Student: The target is a tRNA-splicing endonuclease subunit Sen15 domain-containing protein from Thermoproteaceae: MASDVLLEQVLRDLRLRGFRIVEQLADNMFIGEKKEKYLFYVMVEGVEVSISTMLKVINMGETLSMPVVLALVSNDGTVTYYFVRRIRLTRNVYYAEAI

The starting nanobody, numbered sequentially along its chain, is: QVQLVESGGGLVQPGGSLRLSCAASGFTLEYGAMNWVRQPPGKGLEWVSGILMKYDFSTYADSVEGRFTIIRDNDKKMVYLQMTSLKTEDTAVYYCAKDPKIRFSGSESLDGLESEGQGTQVTVSS

Modelled complex:
């Protein structure tokens, strides 16, 4: 499946950036470590992810006490990374920022 | 060798509560995910809930979120499913199963889930 190839691209890219892969938690989610541990969630350009799913990922990062990082794989194979965190106003929302 | 034994099923009325138990032997529950899956009458298996044992992080199928709670007890080598606000649609044989990975939704393939027990029957009926 193309998703397995895309995951390998993310893992390879992170290793080149100095991360060690600590544990894979789901097909598209794993813990990576450099100075500290991060919860990585792999997304593919053009594939929709519901707000409910993103909040579950953010909740997991909070439970694990790890920053959440989205790894976005573009159609050309480029991987871009974004920190994601909860911003609480009157309802649960989230915010992403490029690494 | 891992053995999983489910118990706690029974007959309850709609709106009732029930707690299922999964007793594990031959391994520690501190690794991977433990799951509840169910098989409604005449239908295939359906994922219900999972918990990452090391991190105490739980996930639920949309159909049960807010009503069911998965609970681990590593000291007793037990995983529970606390069910509340039961509906007739919850009628099924419930199995616990081991998975190296956590699942986020019930629409994911059930490949890789291994149920080893006989299951426990839950019947929700007036």
């Amino acid at each position: 499946m193309a998703s397995d190839v895309l995951l390998e691209q993310v893992l390879r890219d992170l290793r080149l950036r100095g991360f060690r892969i600590v544990e894979q938690l789901a097909d598209n989610m794993f813990i990576g470590e450099k100075k500290e541990k991060y919860l990585f969630y792999v997304m593919v350009e053009g594939v929709e992810v519901s707000i409910s799913t993103m909040l579950k990922v953010i909740n997991m990062g909070e439970t694990l006490s790890m920053p959440v990082v989205l790894a976005l794989v573009s159609n050309d194979g480029t991987v871009t990374y974004y920190f994601v965190r909860r911003i609480r106003l009157t309802r649960n929302v989230y915010y992403a920022e490029a690494i | 060798q891992v053995q999983l034994v489910e118990s706690g099923g029974g007959l309850v009325q709609p709106g009732g509560s029930l707690r299922l138990s999964c007793a594990a032997s031959g391994f520690t529950l501190e690794y991977g995910a433990m799951n509840w899956v169910r098989q409604p009458p005449g239908k295939g298996l359906e994922w219900v809930s999972g918990i990452l044992m090391k991190y105490d992080f739980s996930t639920y199928a949309d159909s049960v979120e807010g009503r069911f709670t998965i609970i681990r007890d590593n000291d007793k080598k037990m995983v529970y499913l606390q069910m509340t606000s039961l509906k007739t649609e919850d009628t099924a044989v419930y199995y616990c199963a081991k998975d190296p990975k956590i699942r986020f939704s019930g629409s994911e393939s059930l490949d890789g889930l291994e149920s080893e027990g006989q299951g426990t029957q839950v019947t929700v009926s007036s």

Tutor: Every structure and binding effect we discuss is a computed prediction, with nothing measured.

Student: The first candidate is K101H. The starting binder has no reliable pose, so its Lys101 has no assignable contacts. Would I regret ordering this one?

Tutor: Not really; predicted binding is about the same. The binder remains unsettled with histidine there, and the starting design stays the current lead.

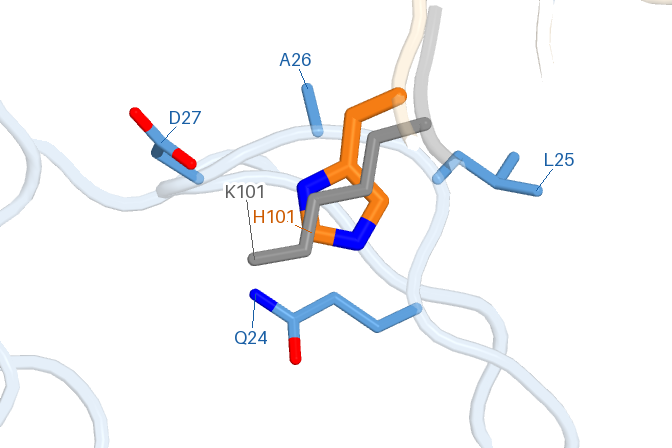
K101H is shown with the old side chain gray, the new one orange, and target Gln24, Leu25, Ala26 and Asp27 blue. Throughout, dashed lines are the polar contacts of just the one model drawn; some don't hold up in repeat predictions, and the text doesn't count them.

Student: Binder Tyr55 has no clear partners yet either. Would you expect Y55N to loosen the hold?

Tutor: Yes, the modelled hold loosens. A small amide replaces a large ring, but neither pose is dependable enough to show what is lost.

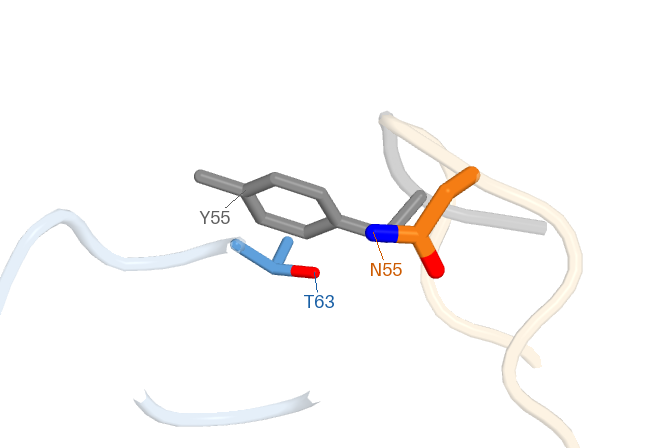
Y55N is shown near target Thr63, with the old binder laid onto the new pose.

Student: Does Y55D, an acid at the same position, reduce affinity?

Tutor: Yes, predicted affinity drops, and the placement is still uncertain. Two small polar replacements both fall short, which suggests that this position prefers something larger or more hydrophobic.

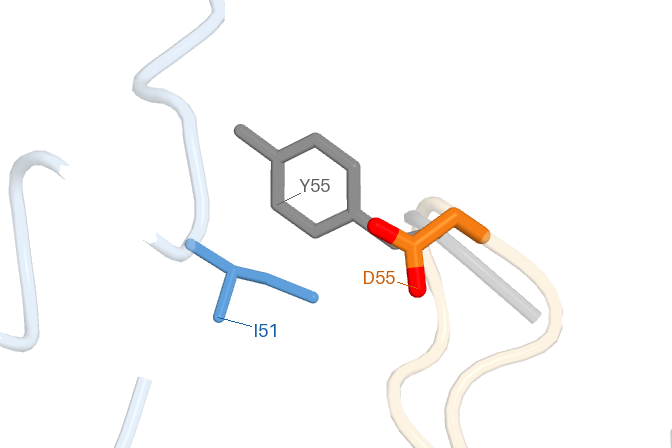
Y55D is shown near target Ile51, with the old binder laid onto the new pose.

Student: Back at binder Lys101, is K101P stronger or weaker than the current lead?

Tutor: Weaker, by prediction. Proline restricts the backbone and removes its amide hydrogen, which may not suit this loop, though there is no trustworthy pose to check.

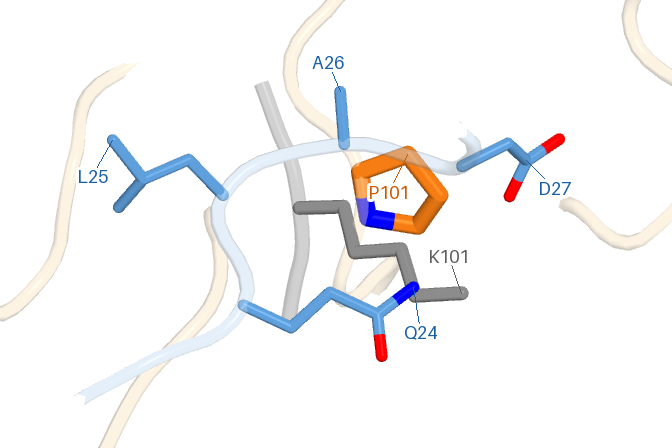
K101P is shown with target Gln24, Leu25, Ala26 and Asp27.

Student: F57R replaces binder Phe57, whose contacts are also undefined. Where does it land relative to the current lead?

Tutor: Below it in the predictions. Trading a hydrophobic ring for a flexible, charged side chain may cost a packing surface, but the binder's placement remains unresolved.

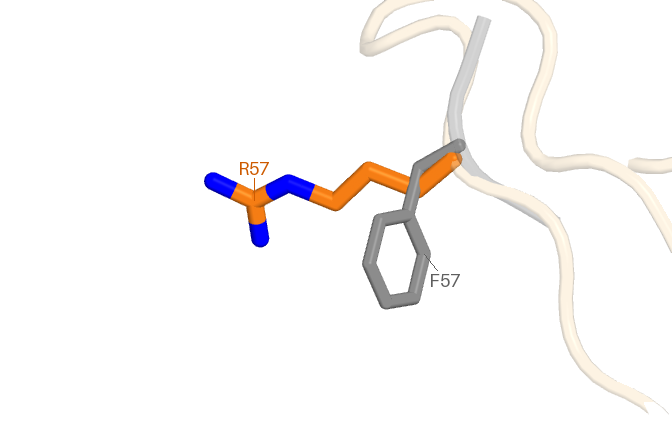
F57R is shown with the old binder laid onto the new pose and no target residue close enough to draw.

Student: Does L52D, at the equally unplaced binder Leu52, reduce how well the binder holds on?

Tutor: Yes, the computed hold is reduced. No clear pose emerges, so I can only suggest that aspartate's charge is harder to bury than leucine's hydrocarbon.

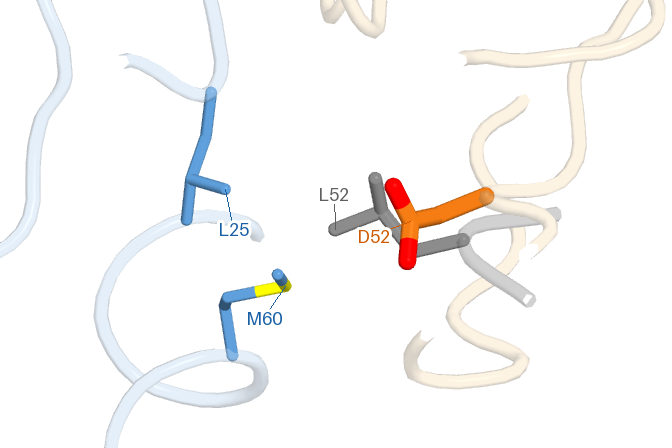
L52D is shown with target Leu25 and Met60.

Student: F104Y adds a hydroxyl to binder Phe104, which has no established partners so far. Is that an order I'd regret?

Tutor: Probably; predicted binding gets worse. The site may not tolerate a polar tip on the ring, but the pose is too uncertain to tell.

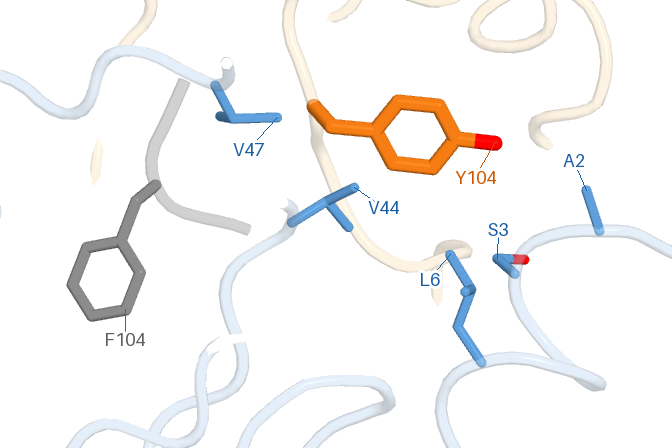
F104Y is shown with target Ala2, Ser3, Leu6, Val44 and Val47, with the old binder laid onto the new pose.

Student: Still on the starting design, would you expect K101N to loosen the hold?

Tutor: No, it is predicted to tighten it. The binder now takes a defined pose, with its Asn101 resting against target Asn28. A short, neutral amide may fit here better than lysine, histidine or proline. This candidate becomes the current lead.

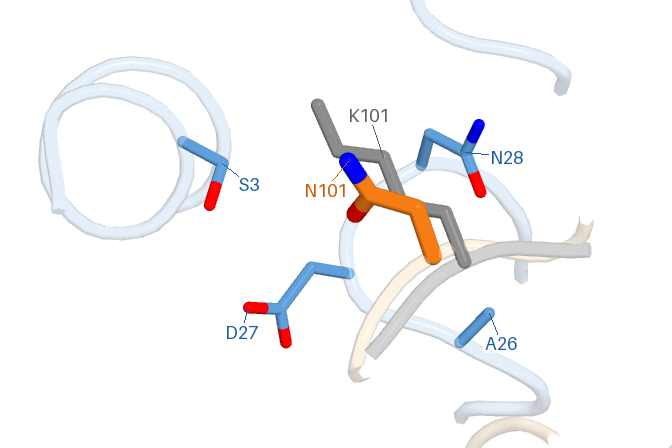
K101N is shown with target Ser3, Ala26, Asp27 and Asn28, with the old binder laid onto the new pose.

Student: N101D changes that same binder asparagine, which lies against target Asn28. Does it reduce affinity?

Tutor: Yes, computed affinity decreases, and the pose becomes unreliable again. Aspartate has nearly the same shape as asparagine, so the likely problem is the lost hydrogen-bond donor or the negative charge near target Asp27.

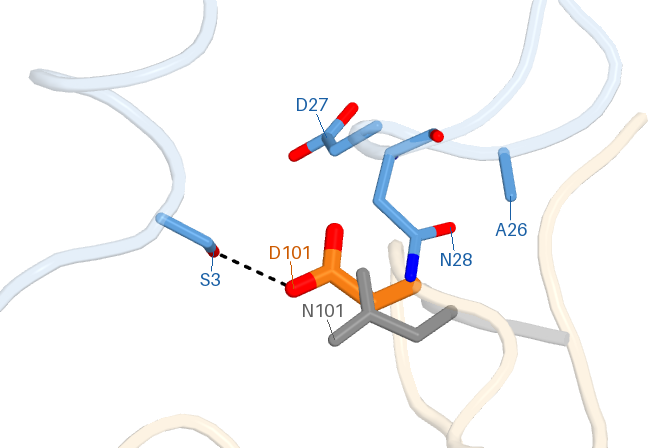
N101D is shown with target Ser3, Ala26, Asp27 and Asn28.

Student: Binder Tyr31 lies along target Gln24, Leu25 and Ala26 and hydrogen-bonds to Asp27. Is Y31S stronger or weaker than the current lead?

Tutor: It is predicted to be weaker, and it has no settled pose. Serine keeps a hydroxyl but is probably too short to cover that target strand and reach the loop beyond it.

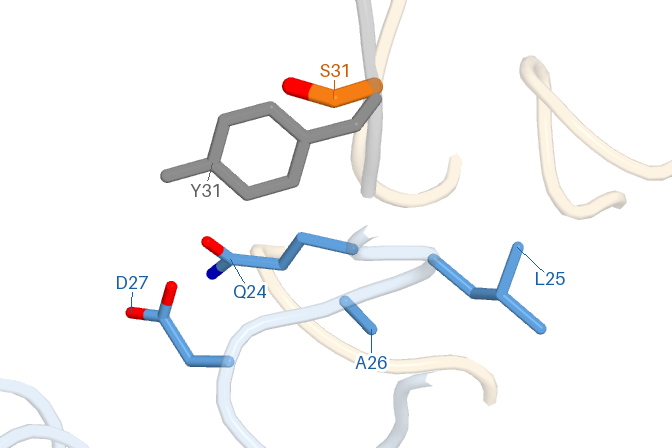
Y31S is shown with target Gln24, Leu25, Ala26 and Asp27, with the variant laid onto the earlier design's pose.

Student: Binder Glu30 makes no lasting contact with the target. Where does E30D land?

Tutor: Above the current lead in the predictions, so it takes over, carrying K101N+E30D. Binder Asp30 has no steady partner either. However, binder Tyr31 gains hydrogen bonds to the backbone of target Ala26 and Asp27, and binder Lys54 now leans on target Leu25. The shorter acid may help its neighbors seat themselves.

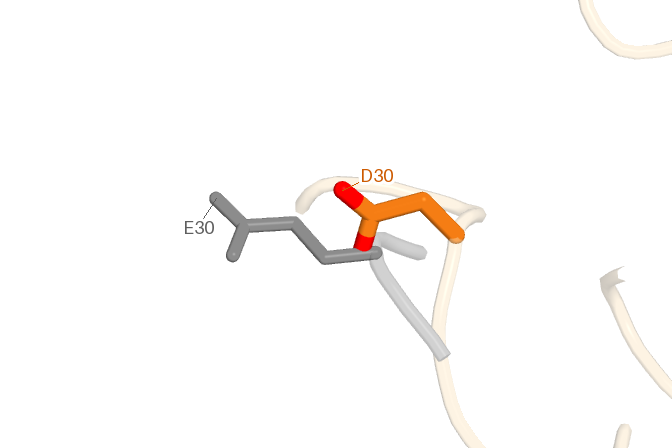
E30D is shown with no target residue close enough to draw.

Student: Binder Met34 also lacks a steady target contact. Does M34L reduce how well the binder holds on?

Tutor: No, the modelled hold is essentially unaffected. Leucine doesn't engage the target either, and one hydrophobic side chain seems to serve about as well as the other. The current lead keeps methionine.

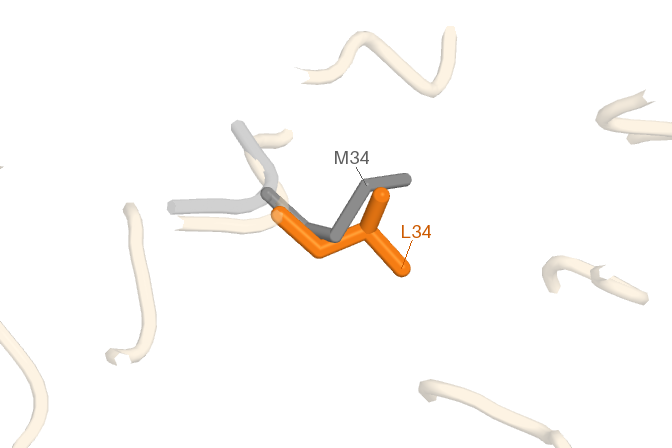
M34L is shown without target residues, as none is near enough.

Student: Binder Glu108 only grazes target Tyr41. Would I regret ordering E108I?

Tutor: Probably; predicted binding gets far worse, and the binder can no longer be placed reliably. So faint a contact doesn't explain so large a loss. A branched hydrophobic residue might disturb the shape of this binder loop.

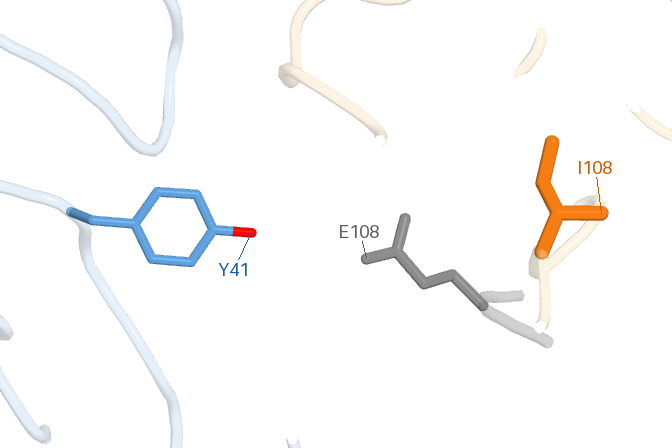
E108I is shown with target Tyr41.

Student: In the current lead, binder Tyr55 hydrogen-bonds to target Glu23 and sits against Leu25, Ile31 and Leu64. Would you expect Y55F to loosen the hold?

Tutor: Yes, the predicted hold loosens. Phenylalanine keeps those hydrophobic partners and adds target Met60, but loses the bond to Glu23. Taken with the earlier asparagine and aspartate replacements, this suggests that the site wants both the ring and its hydroxyl.

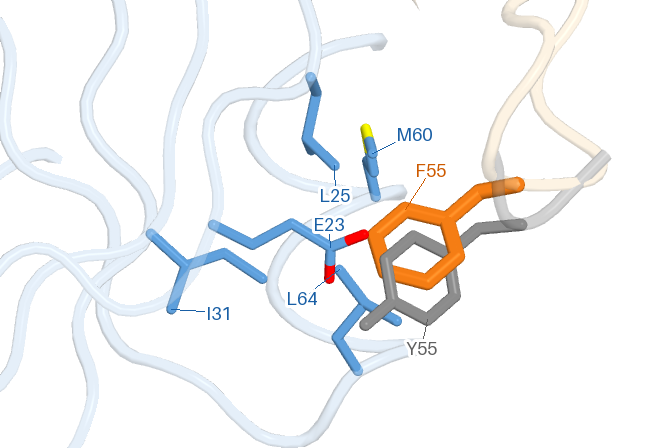
Y55F is shown with target Glu23, Leu25, Ile31, Met60 and Leu64.

Student: Binder Tyr31 now covers target Gln24 through Asp27, with hydrogen bonds to Gln24, Asp27 and the backbone of Ala26 and Asp27. Does Y31V reduce affinity?

Tutor: Yes, predicted affinity falls sharply. Valine touches only target Gln24 and Leu25 and makes none of those bonds. A new contact between binder Ile102 and target Ala26 doesn't compensate. As with serine, the side chain probably lacks the reach to pack and bond along this stretch.

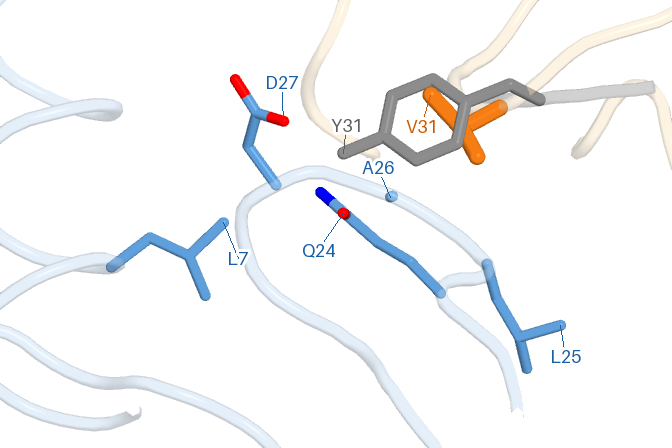
Y31V is shown with target Leu7, Gln24, Leu25, Ala26 and Asp27.

Student: Binder Gly106 has no persistent target contact. Is G106A stronger or weaker than the current lead?

Tutor: Far stronger, by prediction, and it becomes the current lead. Alanine has no persistent contact either, so the contacts leave the gain unexplained. It allows fewer backbone shapes than glycine and might steady the loop carrying binder Phe104.

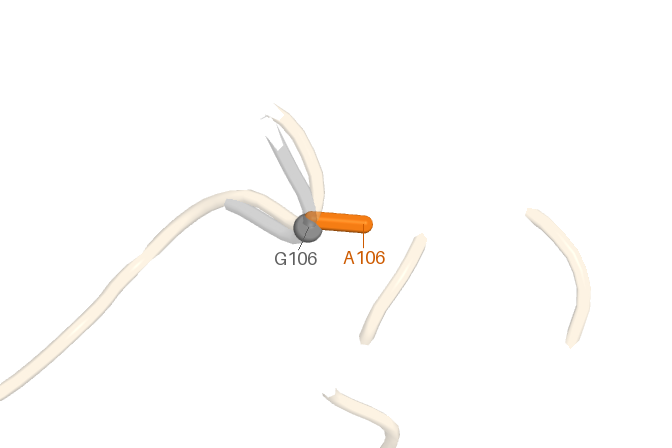
G106A is shown with no target residue near enough to include.

Student: Binder Gly32 makes a backbone-to-backbone hydrogen bond with target Leu25. Where does G32L land?

Tutor: Far below the current lead in the predictions. That bond disappears and the pose shifts. Binder Tyr31 loses its packing against target Gln24 and Leu25 and its bond to the Ala26 backbone. Binder Tyr55 and Asn101 gain packing against target Glu23 and Ala26, respectively, and binder Phe104 gains a backbone hydrogen bond to target Lys56, but these don't offset the loss. Leucine's bulk probably keeps the two backbones apart.

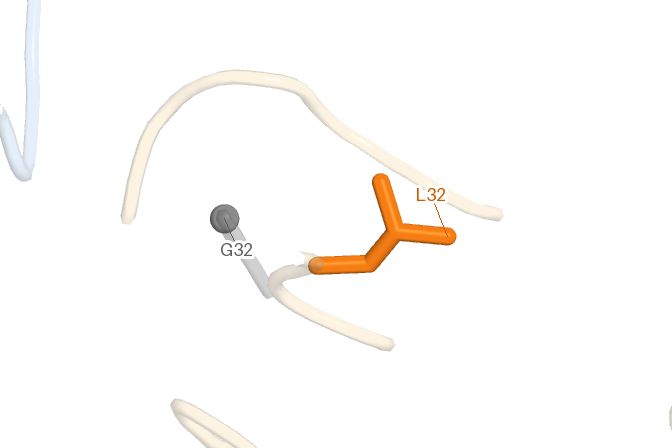
G32L is shown with the old binder laid onto the new pose and no target residue close enough to draw.

Student: Which design is best overall?

Tutor: E30D+K101N+G106A, which has a confidently modelled interface and is predicted to bind far better than the start: QVQLVESGGGLVQPGGSLRLSCAASGFTLDYGAMNWVRQPPGKGLEWVSGILMKYDFSTYADSVEGRFTIIRDNDKKMVYLQMTSLKTEDTAVYYCAKDPNIRFSASESLDGLESEGQGTQVTVSS

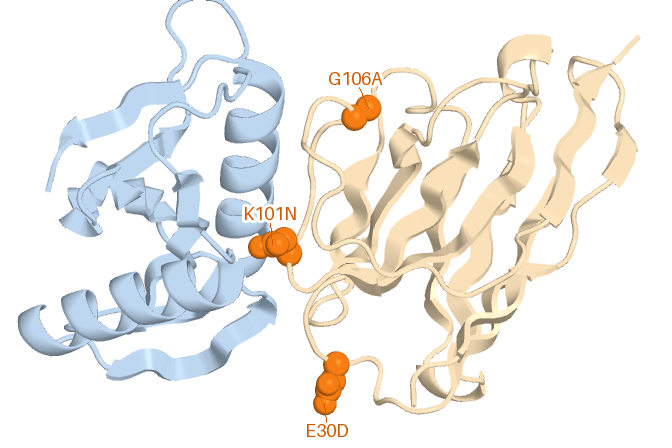
The whole final complex is shown with the target pale blue, the binder pale orange, and side chains that differ from the start as orange spheres.

Student: What does this target want from a binder?

Tutor: The predictions favor a close fit along the target strand and loop from Glu23 to Met29. Binder Tyr31 supplies a long aromatic side chain that also hydrogen-bonds, while tiny Gly32 pairs with the backbone of target Leu25. Binder Pro100 and Ile102 use their backbones to bond to target Asp27 and Asn28. Between them, a neutral amide is favored: binder Asn101 touches target Asn28 and hydrogen-bonds to Ser3.

They also favor hydrophobic cover with polar anchors. Binder Leu52 meets target Leu25, and binder Tyr55 spans target Leu25, Ile31 and Leu64 while bonding to Glu23. Binder Phe57 covers helical target residues Met60, Thr63 and Leu64, and binder Phe104 nestles among target Tyr41, Thr53, Lys56, Val57 and Met60. Salt bridges join binder Lys54 to target Glu23 and binder Glu65 to target Lys56, though no candidate tests them.

Away from direct contact, the predictions favor Asp30 and Ala106 in the binder. They disfavor shrinking either binder Tyr31 or Tyr55, removing the Tyr55 hydroxyl, or placing leucine at 32, aspartate or proline at 101, or isoleucine at 108. With less structural support, they also argue against aspartate at 52, arginine at 57 and tyrosine at 104.